Antibody design against a polymerase nucleotidyl transferase domain

The target is the polymerase nucleotidyl transferase domain-containing protein from Elstera: MSRADLILLLRHHAPELQQAGVRHLSLFGSVARNEATESSDIDLAAEFAPDIRLDLWQLSAVQRQLSAVVGQRVDLVPEPVTRPALQQAIERDRVFVF

The starting antibody Fv, numbered sequentially along each chain: VH: EVQLQESGAELMKPGASVKISCKATGYTRRNYDMEWIKQRPGHSLEWIGEIYIKYGSTYYNEKVKGKVTFTADASSNTAYMQLSSLTSEDSAVYYCARGHNPLAYWGQGTTLTVSS VL: DIELTQSPATLSVTPGDSVSLSCRASQSVLKGLHWYQQKSHESPRLLIKYANKLESGIPSRFSGSGSGTDFTLSINSVETEDFGVYFCQQDYLLTYTFGGGTKLDIK

Co-folded model of the target and the binder:
């Protein structure tokens, strides 16, 4: 699946994801850089609505929902992140989805 | 490479309690959640719930509410499942599992037999 | 709760036959459906993830297809080591649900 196709697929499901608490969604990592292989995981960064109580169970549920949408393993990172190197990598690669 | 080692088979009387352990070794740090799954003889697999070993957070299938308690020891990367007030309906093989999303790694299973 | 209905319950075949196993979800799980093999006295083994992605180390005679509610596991040219029970499993919605299984027997 191309990067453009992935973005369109994720945008098609944006209402469902927004109802689950995802305020903004961005692509980063190898897929964002057009360097992905068939075995690459999909790296997504999400900003959640400020009134959402985010715990590990909820984060895991959203990650599984995203993986089911895409049909491939998604690694979900909630923003803001505390690791400076990770935040820099996200900003460097960022491709907005919604 | 992740390996999951469960505690040994248990023979218990009705009304007793039992604690089953699952130790993970060779793991990655990507996934700290541990799933527990029940399989009665001749039946399918039933998800019991999960524990996040590092944080101790738990989530239980509504159908097992009050029967099961999860705990963990993060320093030994070990999860525990305690079953209380045992009945013959609790006789089953109990698996721990965790994954690279989905469940790729399974323990060998712990056989629990509850008989009078 | 999502129900996963597998059919047939039992399938008897001769080694070398090709077979298809069905899994139906009571509501859409998109591609959040996975397939497992369980041999007698063994733990389940992951075969297919996300409907159609072959797990590392699984022979290429296994394949999966489908999305939404209807899913198929295919085994091209069954080998004697393939006999056992096959389960589908969903993790799209909050809980984990398993199908009832299909037993693959030697004819």
């Amino acid at each position: 699946m191309s990067r453009a196709d992935l973005i369109l697929l994720l945008r098609h499901h944006a209402p469902e994801l927004q109802q689950a608490g995802v305020r903004h969604l961005s692509l980063f990592g190898s897929v964002a850089r057009n360097e992905a292989t068939e075995s690459s995981d999909i790296d997504l960064a999400a900003e959640f609505a400020p009134d959402i109580r985010l715990d590990l169970w909820q984060l895991s549920a959203v990650q599984r929902q995203l993986s089911a949408v895409v049909g491939q393993r998604v690694d979900l990172v909630p923003e803001p992140v505390t690791r400076p190197a990770l935040q820099q990598a996200i900003e460097r690669d960022r491709v907005f989805v919604f | 490479e992740v390996q999951l080692q469960e505690s040994g088979a248990e023979l218990m009387k009705p009304g007793a309690s039992v604690k089953i352990s699952c130790k993970a070794t060779g793991y990655t740090r990507r996934n700290y959640d541990m799933e527990w799954i029940k399989q009665r003889p001749g039946h399918s697999l039933e998800w019991i719930g999960e524990i996040y070993i590092k944080y101790g957070s738990t989530y239980y299938n509504e159908k097992v509410k009050g029967k099961v308690t999860f705990t963990a020891d993060a320093s030994s990367n070990t999860a525990y499942m305690q079953l209380s007030s045992l009945t013959s309906e609790d006789s089953a093989v109990y698996y721990c599992a965790r994954g690279h999303n989905p469940l790729a790694y399974w323990g060998q299973g712990t056989t629990l037999t509850v008989s009078s | 709760d999502i129900e996963l209905t597998q059919s047939p319950a039992t399938l008897s075949v001769t080694p070398g036959d090709s077979v298809s196993l069905s899994c139906r979800a009571s509501q859409s799980v998109l591609k959040g459906l996975h397939w497992y093999q369980q041999k007698s006295h063994e733990s389940p083994r992951l075969l297919i993830k996300y409907a159609n992605k072959l797990e590392s180390g699984i022979p290429s005679r296994f394949s999966g297809s489908g999305s939404g509610t209807d899913f198929t596991l295919s085994i091209n040219s069954v080998e004697t080591e393939d006999f056992g029970v096959y389960f589908c499993q969903q993790d799209y919605l909050l809980t984990y649900t398993f199908g009832g299984g299909t037993k693959l027997d030697i004819k």

All structures and outcomes here are computed predictions that, however plausible, have not been checked by experiment.

What happens when heavy R30N and light L93V enter the starting design? The mutant is predicted to bind far worse. Heavy R30 forms salt bridges with target D41 and D75, which a neutral asparagine cannot do, while light L93 hydrogen-bonds through its backbone to target R64. The mutant cannot be placed reliably on the target, so its contacts are unknown, as is each change's share of the loss.

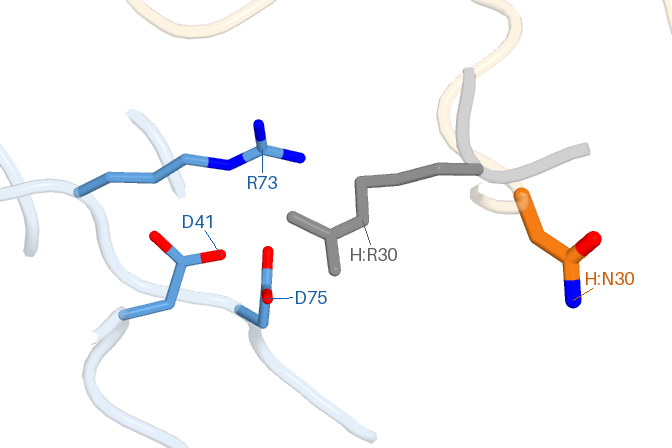
Heavy R30N near target D41, R73 and D75, with the old side chain gray, the new one orange and target residues blue. Only one of the repeated predictions is pictured each time, with dashes for its possible hydrogen bonds; the text goes by what most predictions agree on, which may be fewer bonds.

How does light D91F/Y92P fare? Predicted binding is greatly reduced. Light D91 lies against target R64 and bonds to it through the backbone, and light Y92 hydrogen-bonds to target E16 while covering Q65 and A68. The new arrangement is uncertain, but a bulky phenylalanine followed by a rigid proline may distort this loop.

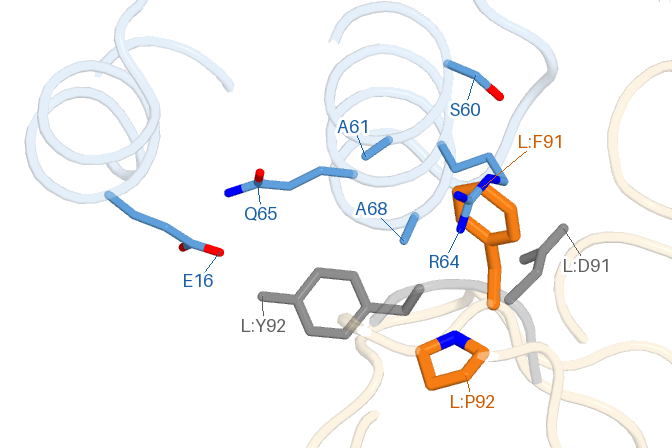
Light D91F/Y92P laid onto the earlier pose, near target E16, R64, Q65 and A68.

What does heavy R30K/N101T do? By the model, this mutant is less likely to bind. Both original residues rest against target R73. Lysine keeps the positive charge, though not arginine's broad hydrogen-bonding tip, and threonine adds a branch near the backbone. Without a dependable structure, it is unclear which difference matters.

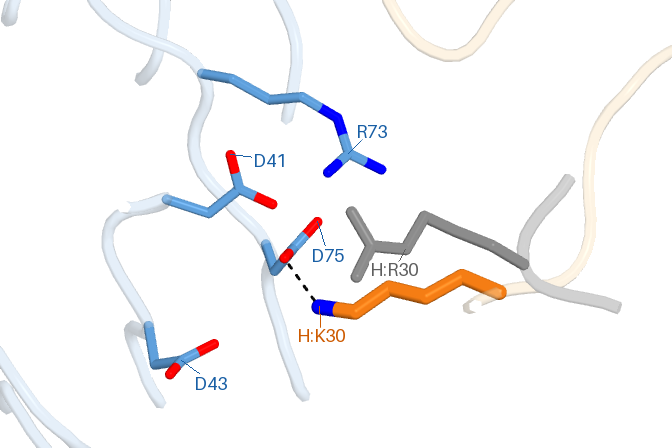
Heavy R30K beside target D41, D43, R73 and D75.

What follows from heavy Y52G with light Y50L/D91P/L94R? The mutant is predicted to bind much worse. Heavy Y52 originally contacts target L56, W57 and S60, light Y50 covers target S67 and G71 to R73, and light D91 and L94 bond to target R64. No trustworthy pose emerges. Losing two rings could be costly, as could adding a positive charge near that arginine.

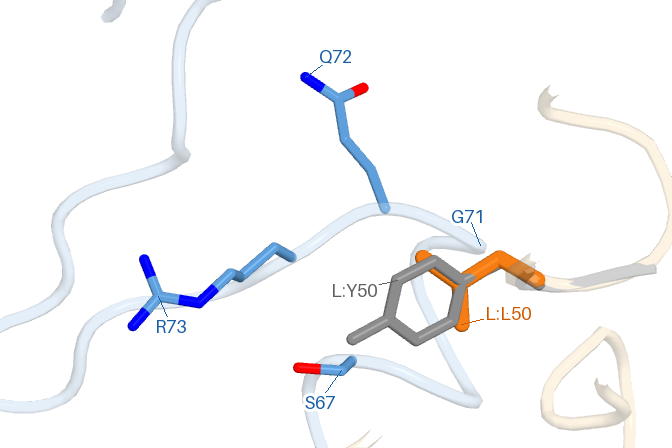
Light Y50L overlaid on the earlier pose, with target S67, G71, Q72 and R73.

How does heavy Y55W with light G32M compare? Predicted binding is sharply reduced. Heavy Y55 leans on target L56, and light G32 just grazes target A68. Both replacements are larger, so crowding is plausible, although the modelled complex is too uncertain to show it.

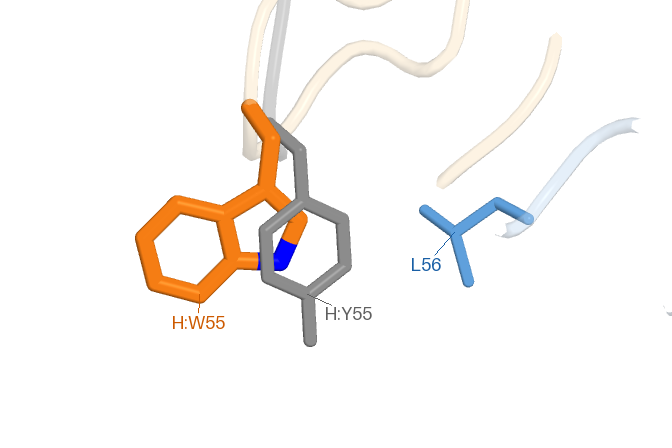
Heavy Y55W laid onto the earlier pose beside target L56.

What is the effect of heavy R30H/Y52D? Predicted binding is essentially unchanged, and the starting design remains the best so far. Heavy H30 gives up the salt bridges but hydrogen-bonds to target R73, where arginine had set like charges together. Heavy D52 still touches target L56 without tyrosine's hydrogen bonds, and heavy H100 gains contact with target R73. The gains and losses may cancel.

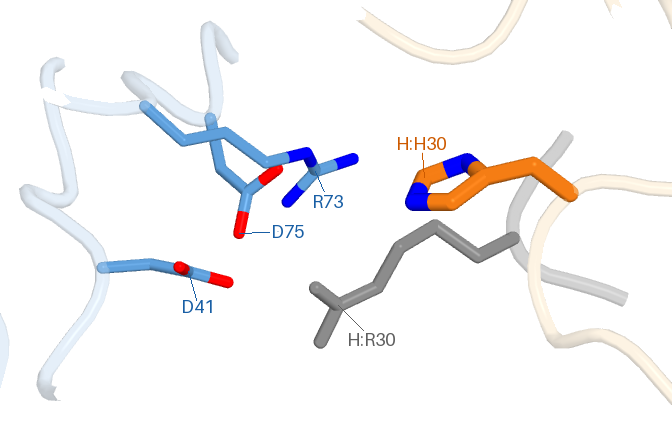
Heavy R30H with target D41, R73 and D75.

What comes of heavy Y52D/Y59F with light L30R/G32D? The model makes this mutant far less likely to bind and cannot settle its position. Heavy Y59 originally meets target W57, and light L30 sits on target A68 and V69, with light G32 nearby. Heavy Y52D is tolerated in the previous mutant, so suspicion falls on the other changes, perhaps the new charges beside that nonpolar patch.

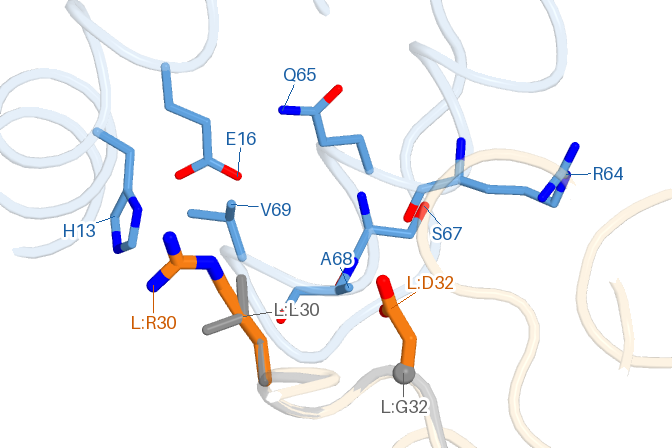
Light L30R/G32D overlaid on the earlier pose, near target H13, E16, A68 and V69.

Does heavy E50K/Y52V with light K31Y/K53R shift the prediction? The mutant is predicted to bind about as well, and is not kept. Heavy V52 loses most of tyrosine's contacts, while heavy K50 bonds to target S60 but brings positive charge near target R64. Light R53 reaches target Q72. Light Y31 preserves the backbone-to-backbone bond with target A68, which does not directly involve the side chain.

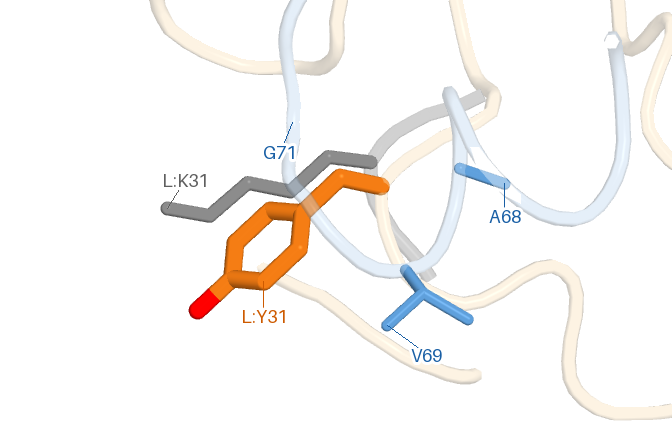
Light K31Y beside target A68, V69 and G71.

What about heavy T58S alone? Predicted binding stays about the same, so the starting design stands. Neither threonine nor serine holds a lasting contact with the target here. Elsewhere, light K53 settles against target Q72 without evident benefit.

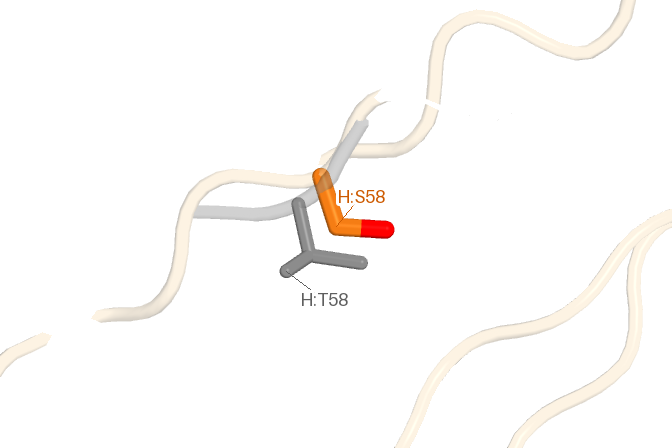
Heavy T58S, with no target residue close enough to be drawn.

How does light Y50T fare? It is predicted to bind far worse. Tyrosine spreads across target S67, G71, Q72 and R73, a surface that the short threonine probably cannot cover. The mutant's pose is unresolved, but this single change ties the loss to light position 50.

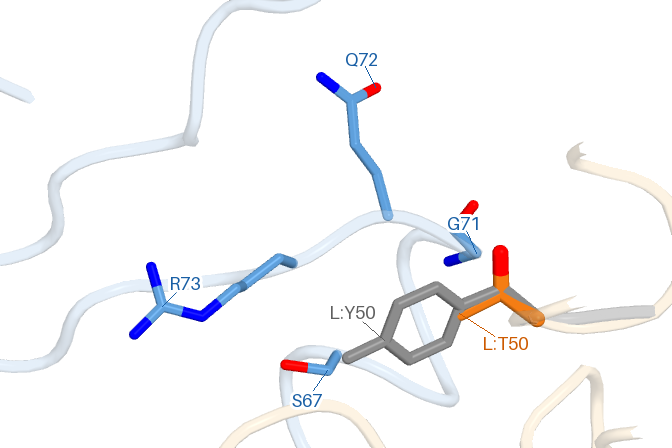
Light Y50T laid onto the earlier pose, with target S67, G71, Q72 and R73.

What does light Y96F do? Predicted binding is improved, making this the best design so far. Both rings lie against target R64, and only the hydroxyl is removed. That polar group may be poorly accommodated in the interface, though the contacts do not establish why. Heavy Y52 also loses its hydrogen bond to target S60.

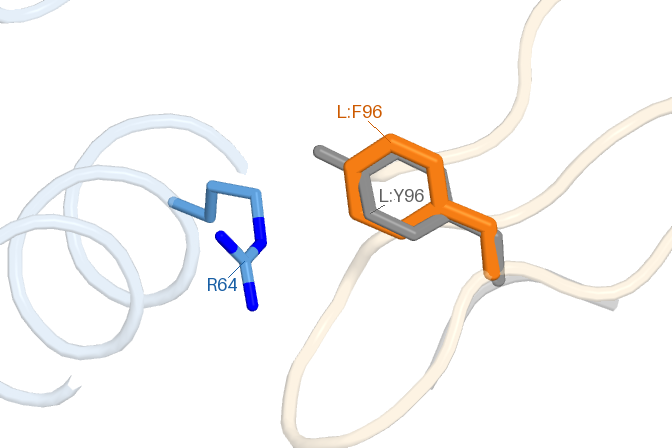
Light Y96F beside target R64.

With light F96 in place, what does heavy N31D/Y52N do? The mutant is predicted to bind better, and both changes carry forward. Heavy position 31 has no steady target contact before or after, and heavy N52 only brushes target L56, losing tyrosine's bond to its backbone. Heavy R29 loses both a salt bridge with target D75 and an unfavorable approach to target R73. These contacts do not readily explain the gain.

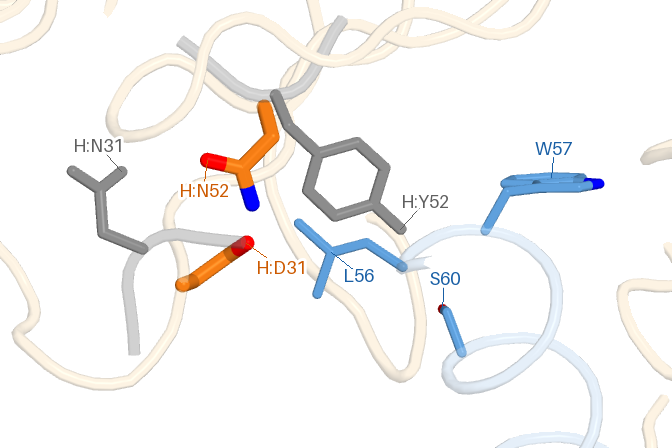
Heavy N31D/Y52N with target L56, W57 and S60.

What happens with heavy R30D/N101S and light G32Y/Y92H? Predicted binding is greatly reduced against the best design so far. There, heavy R30 and N101 lie near target R73, light G32 skims target A68, and light Y92 engages target E16, Q65 and A68. The new contacts cannot be trusted, but tyrosine may crowd the glycine's site, and histidine may not reach as far as light Y92.

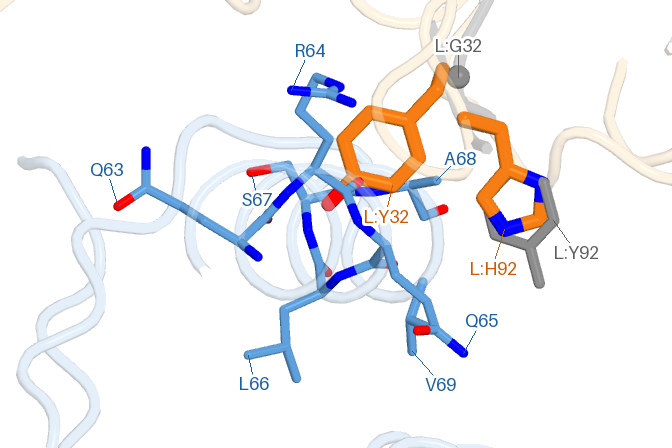
Light G32Y/Y92H overlaid on the earlier pose, along target Q63 to V69.

How does heavy Y59W with light K53D/Y92I/L94V compare? This mutant is much less likely to bind, by the model. It enlarges the ring facing target W57 and removes the one on target Q65 and A68, while light K53 and L94 have only glancing contacts to lose. The ring changes are plausible causes, but neither is isolated and the resulting pose is unreliable.

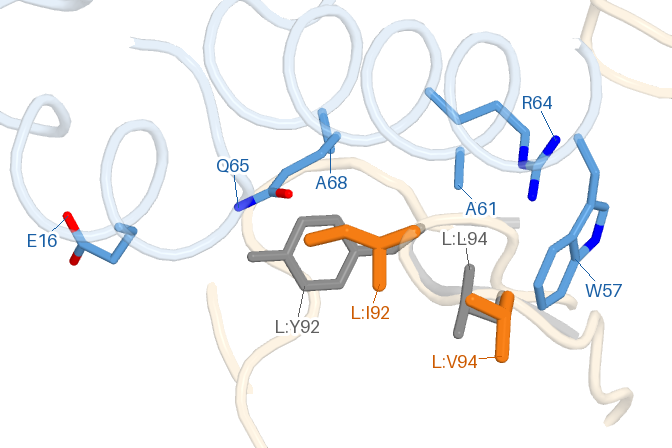
Light Y92I/L94V near target E16, W57, R64, Q65 and A68.

What is the effect of heavy Y55S/H100N? The mutant is predicted to bind worse. Serine keeps only a trace of heavy Y55's contact with target L56. Heavy H100 lightly touches target S60, Q63, R64 and R73, whereas asparagine grazes only the last. The smaller side chains probably leave this surface less well filled.

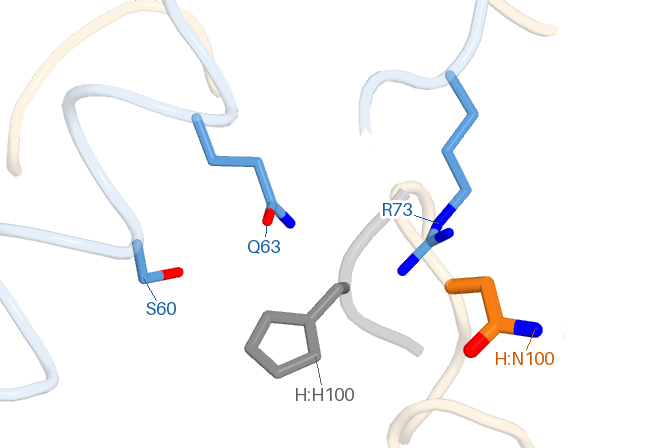
Heavy H100N with target S60, Q63 and R73.

What follows from heavy N52D with light F96Y? Predicted binding is strongly reduced, even though heavy D52 sits more snugly on target L56 and heavy N101 gains contact with target R64. Light F96 touches both W57 and R64 of the target, while tyrosine retains only the arginine. This fits the earlier preference for phenylalanine, although the new aspartate may contribute.

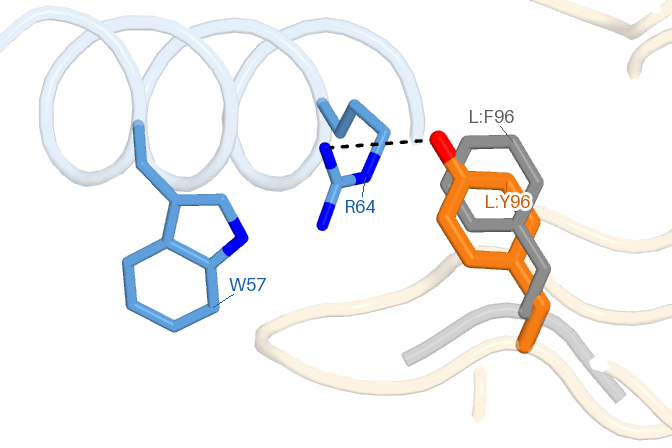
Light F96Y beside target W57 and R64.

What about heavy Y59D alone? It is predicted to bind much worse. Aspartate still touches target W57, but a small charged group is probably a poor substitute for an aromatic ring against tryptophan's broad, largely nonpolar face. Heavy R29 also comes near the like-charged target R73.

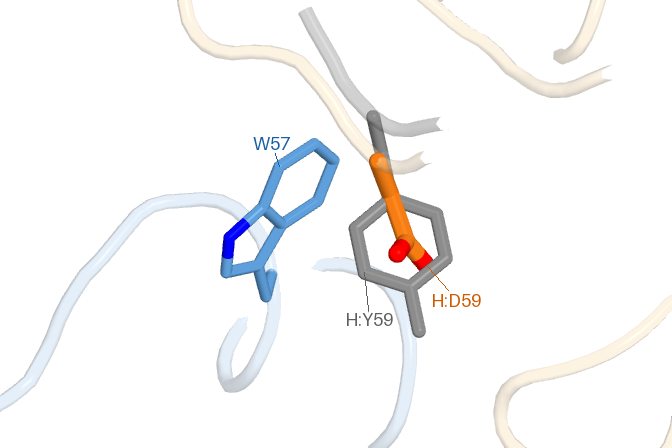
Heavy Y59D beside target W57.

How does heavy T58S with light L30Y/D91A/L93G fare? By the model, it is more likely to bind, and all four changes are kept. Light Y30 retains leucine's contacts with target H13, A68 and V69 and adds a hydrogen bond to target E16. Light A91 and G93 preserve the backbone bonds to target R64.

The smaller side chains may let neighboring loops settle differently: heavy H100 gains contact with target W57, light L94 bonds to it through the backbone, and heavy N101 meets target R64, although heavy Y55 loses its close fit on target L56. Heavy T58S alone makes little difference in the starting design, which points to the light changes without singling one out.

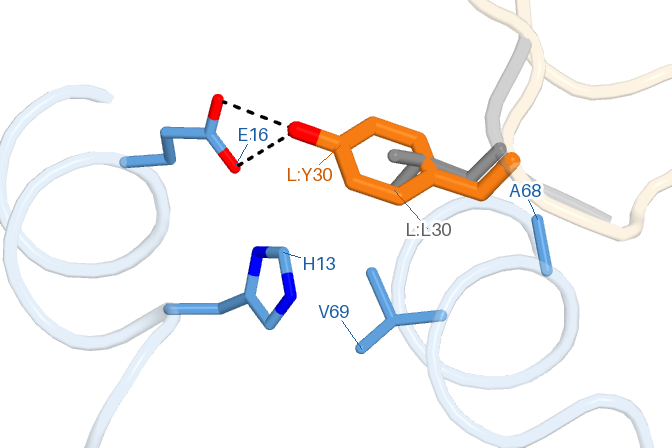
Light L30Y with target H13, E16, A68 and V69.

The best design overall carries heavy N31D/Y52N/T58S and light L30Y/D91A/L93G/Y96F, and is predicted, with a confidently modelled interface, to bind far better than the start: VH: EVQLQESGAELMKPGASVKISCKATGYTRRDYDMEWIKQRPGHSLEWIGEINIKYGSSYYNEKVKGKVTFTADASSNTAYMQLSSLTSEDSAVYYCARGHNPLAYWGQGTTLTVSS VL: DIELTQSPATLSVTPGDSVSLSCRASQSVYKGLHWYQQKSHESPRLLIKYANKLESGIPSRFSGSGSGTDFTLSINSVETEDFGVYFCQQAYGLTFTFGGGTKLDIK

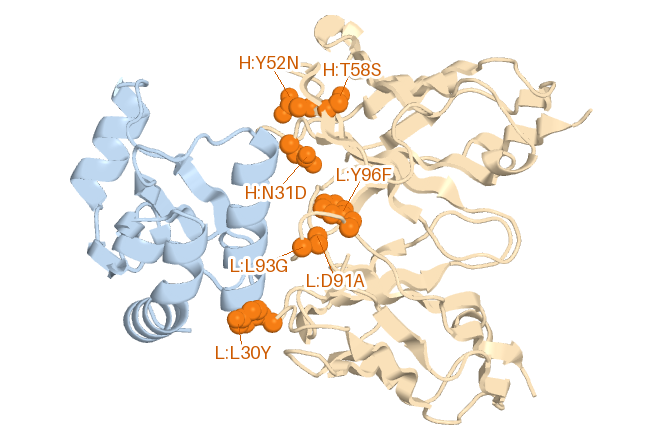
The whole final complex, with the target pale blue, the binder pale orange and side chains that differ from the start as orange spheres.

The predictions favor a binder that surrounds target W57 and R64. Heavy W47, E50 and Y59 meet the tryptophan, heavy N101 meets the arginine, and heavy H100 and light F96 touch both. Single changes support tyrosine over aspartate at heavy 59 and phenylalanine over tyrosine at light 96. Light 91, 93 and 94 supply backbone hydrogen bonds, and small side chains suffice at the first two.

Along the neighboring surface, the model favors tyrosines: light Y50 across target S67 and G71 to R73, light Y92 on target Q65 and A68, and light Y30 covering target A68 and V69 while reaching E16. Only light Y50 is tested alone. Heavy R30 forms a salt bridge with target D75, but heavy positions 30 and 52 both accept other residues in some combinations.

The predictions argue most clearly against trading the rings at light 50 or heavy 59 for small polar side chains. Bulk or charge at light 32, proline at light 91 or 92, and other replacements of light Y92 also look best avoided, although these appear only alongside other changes.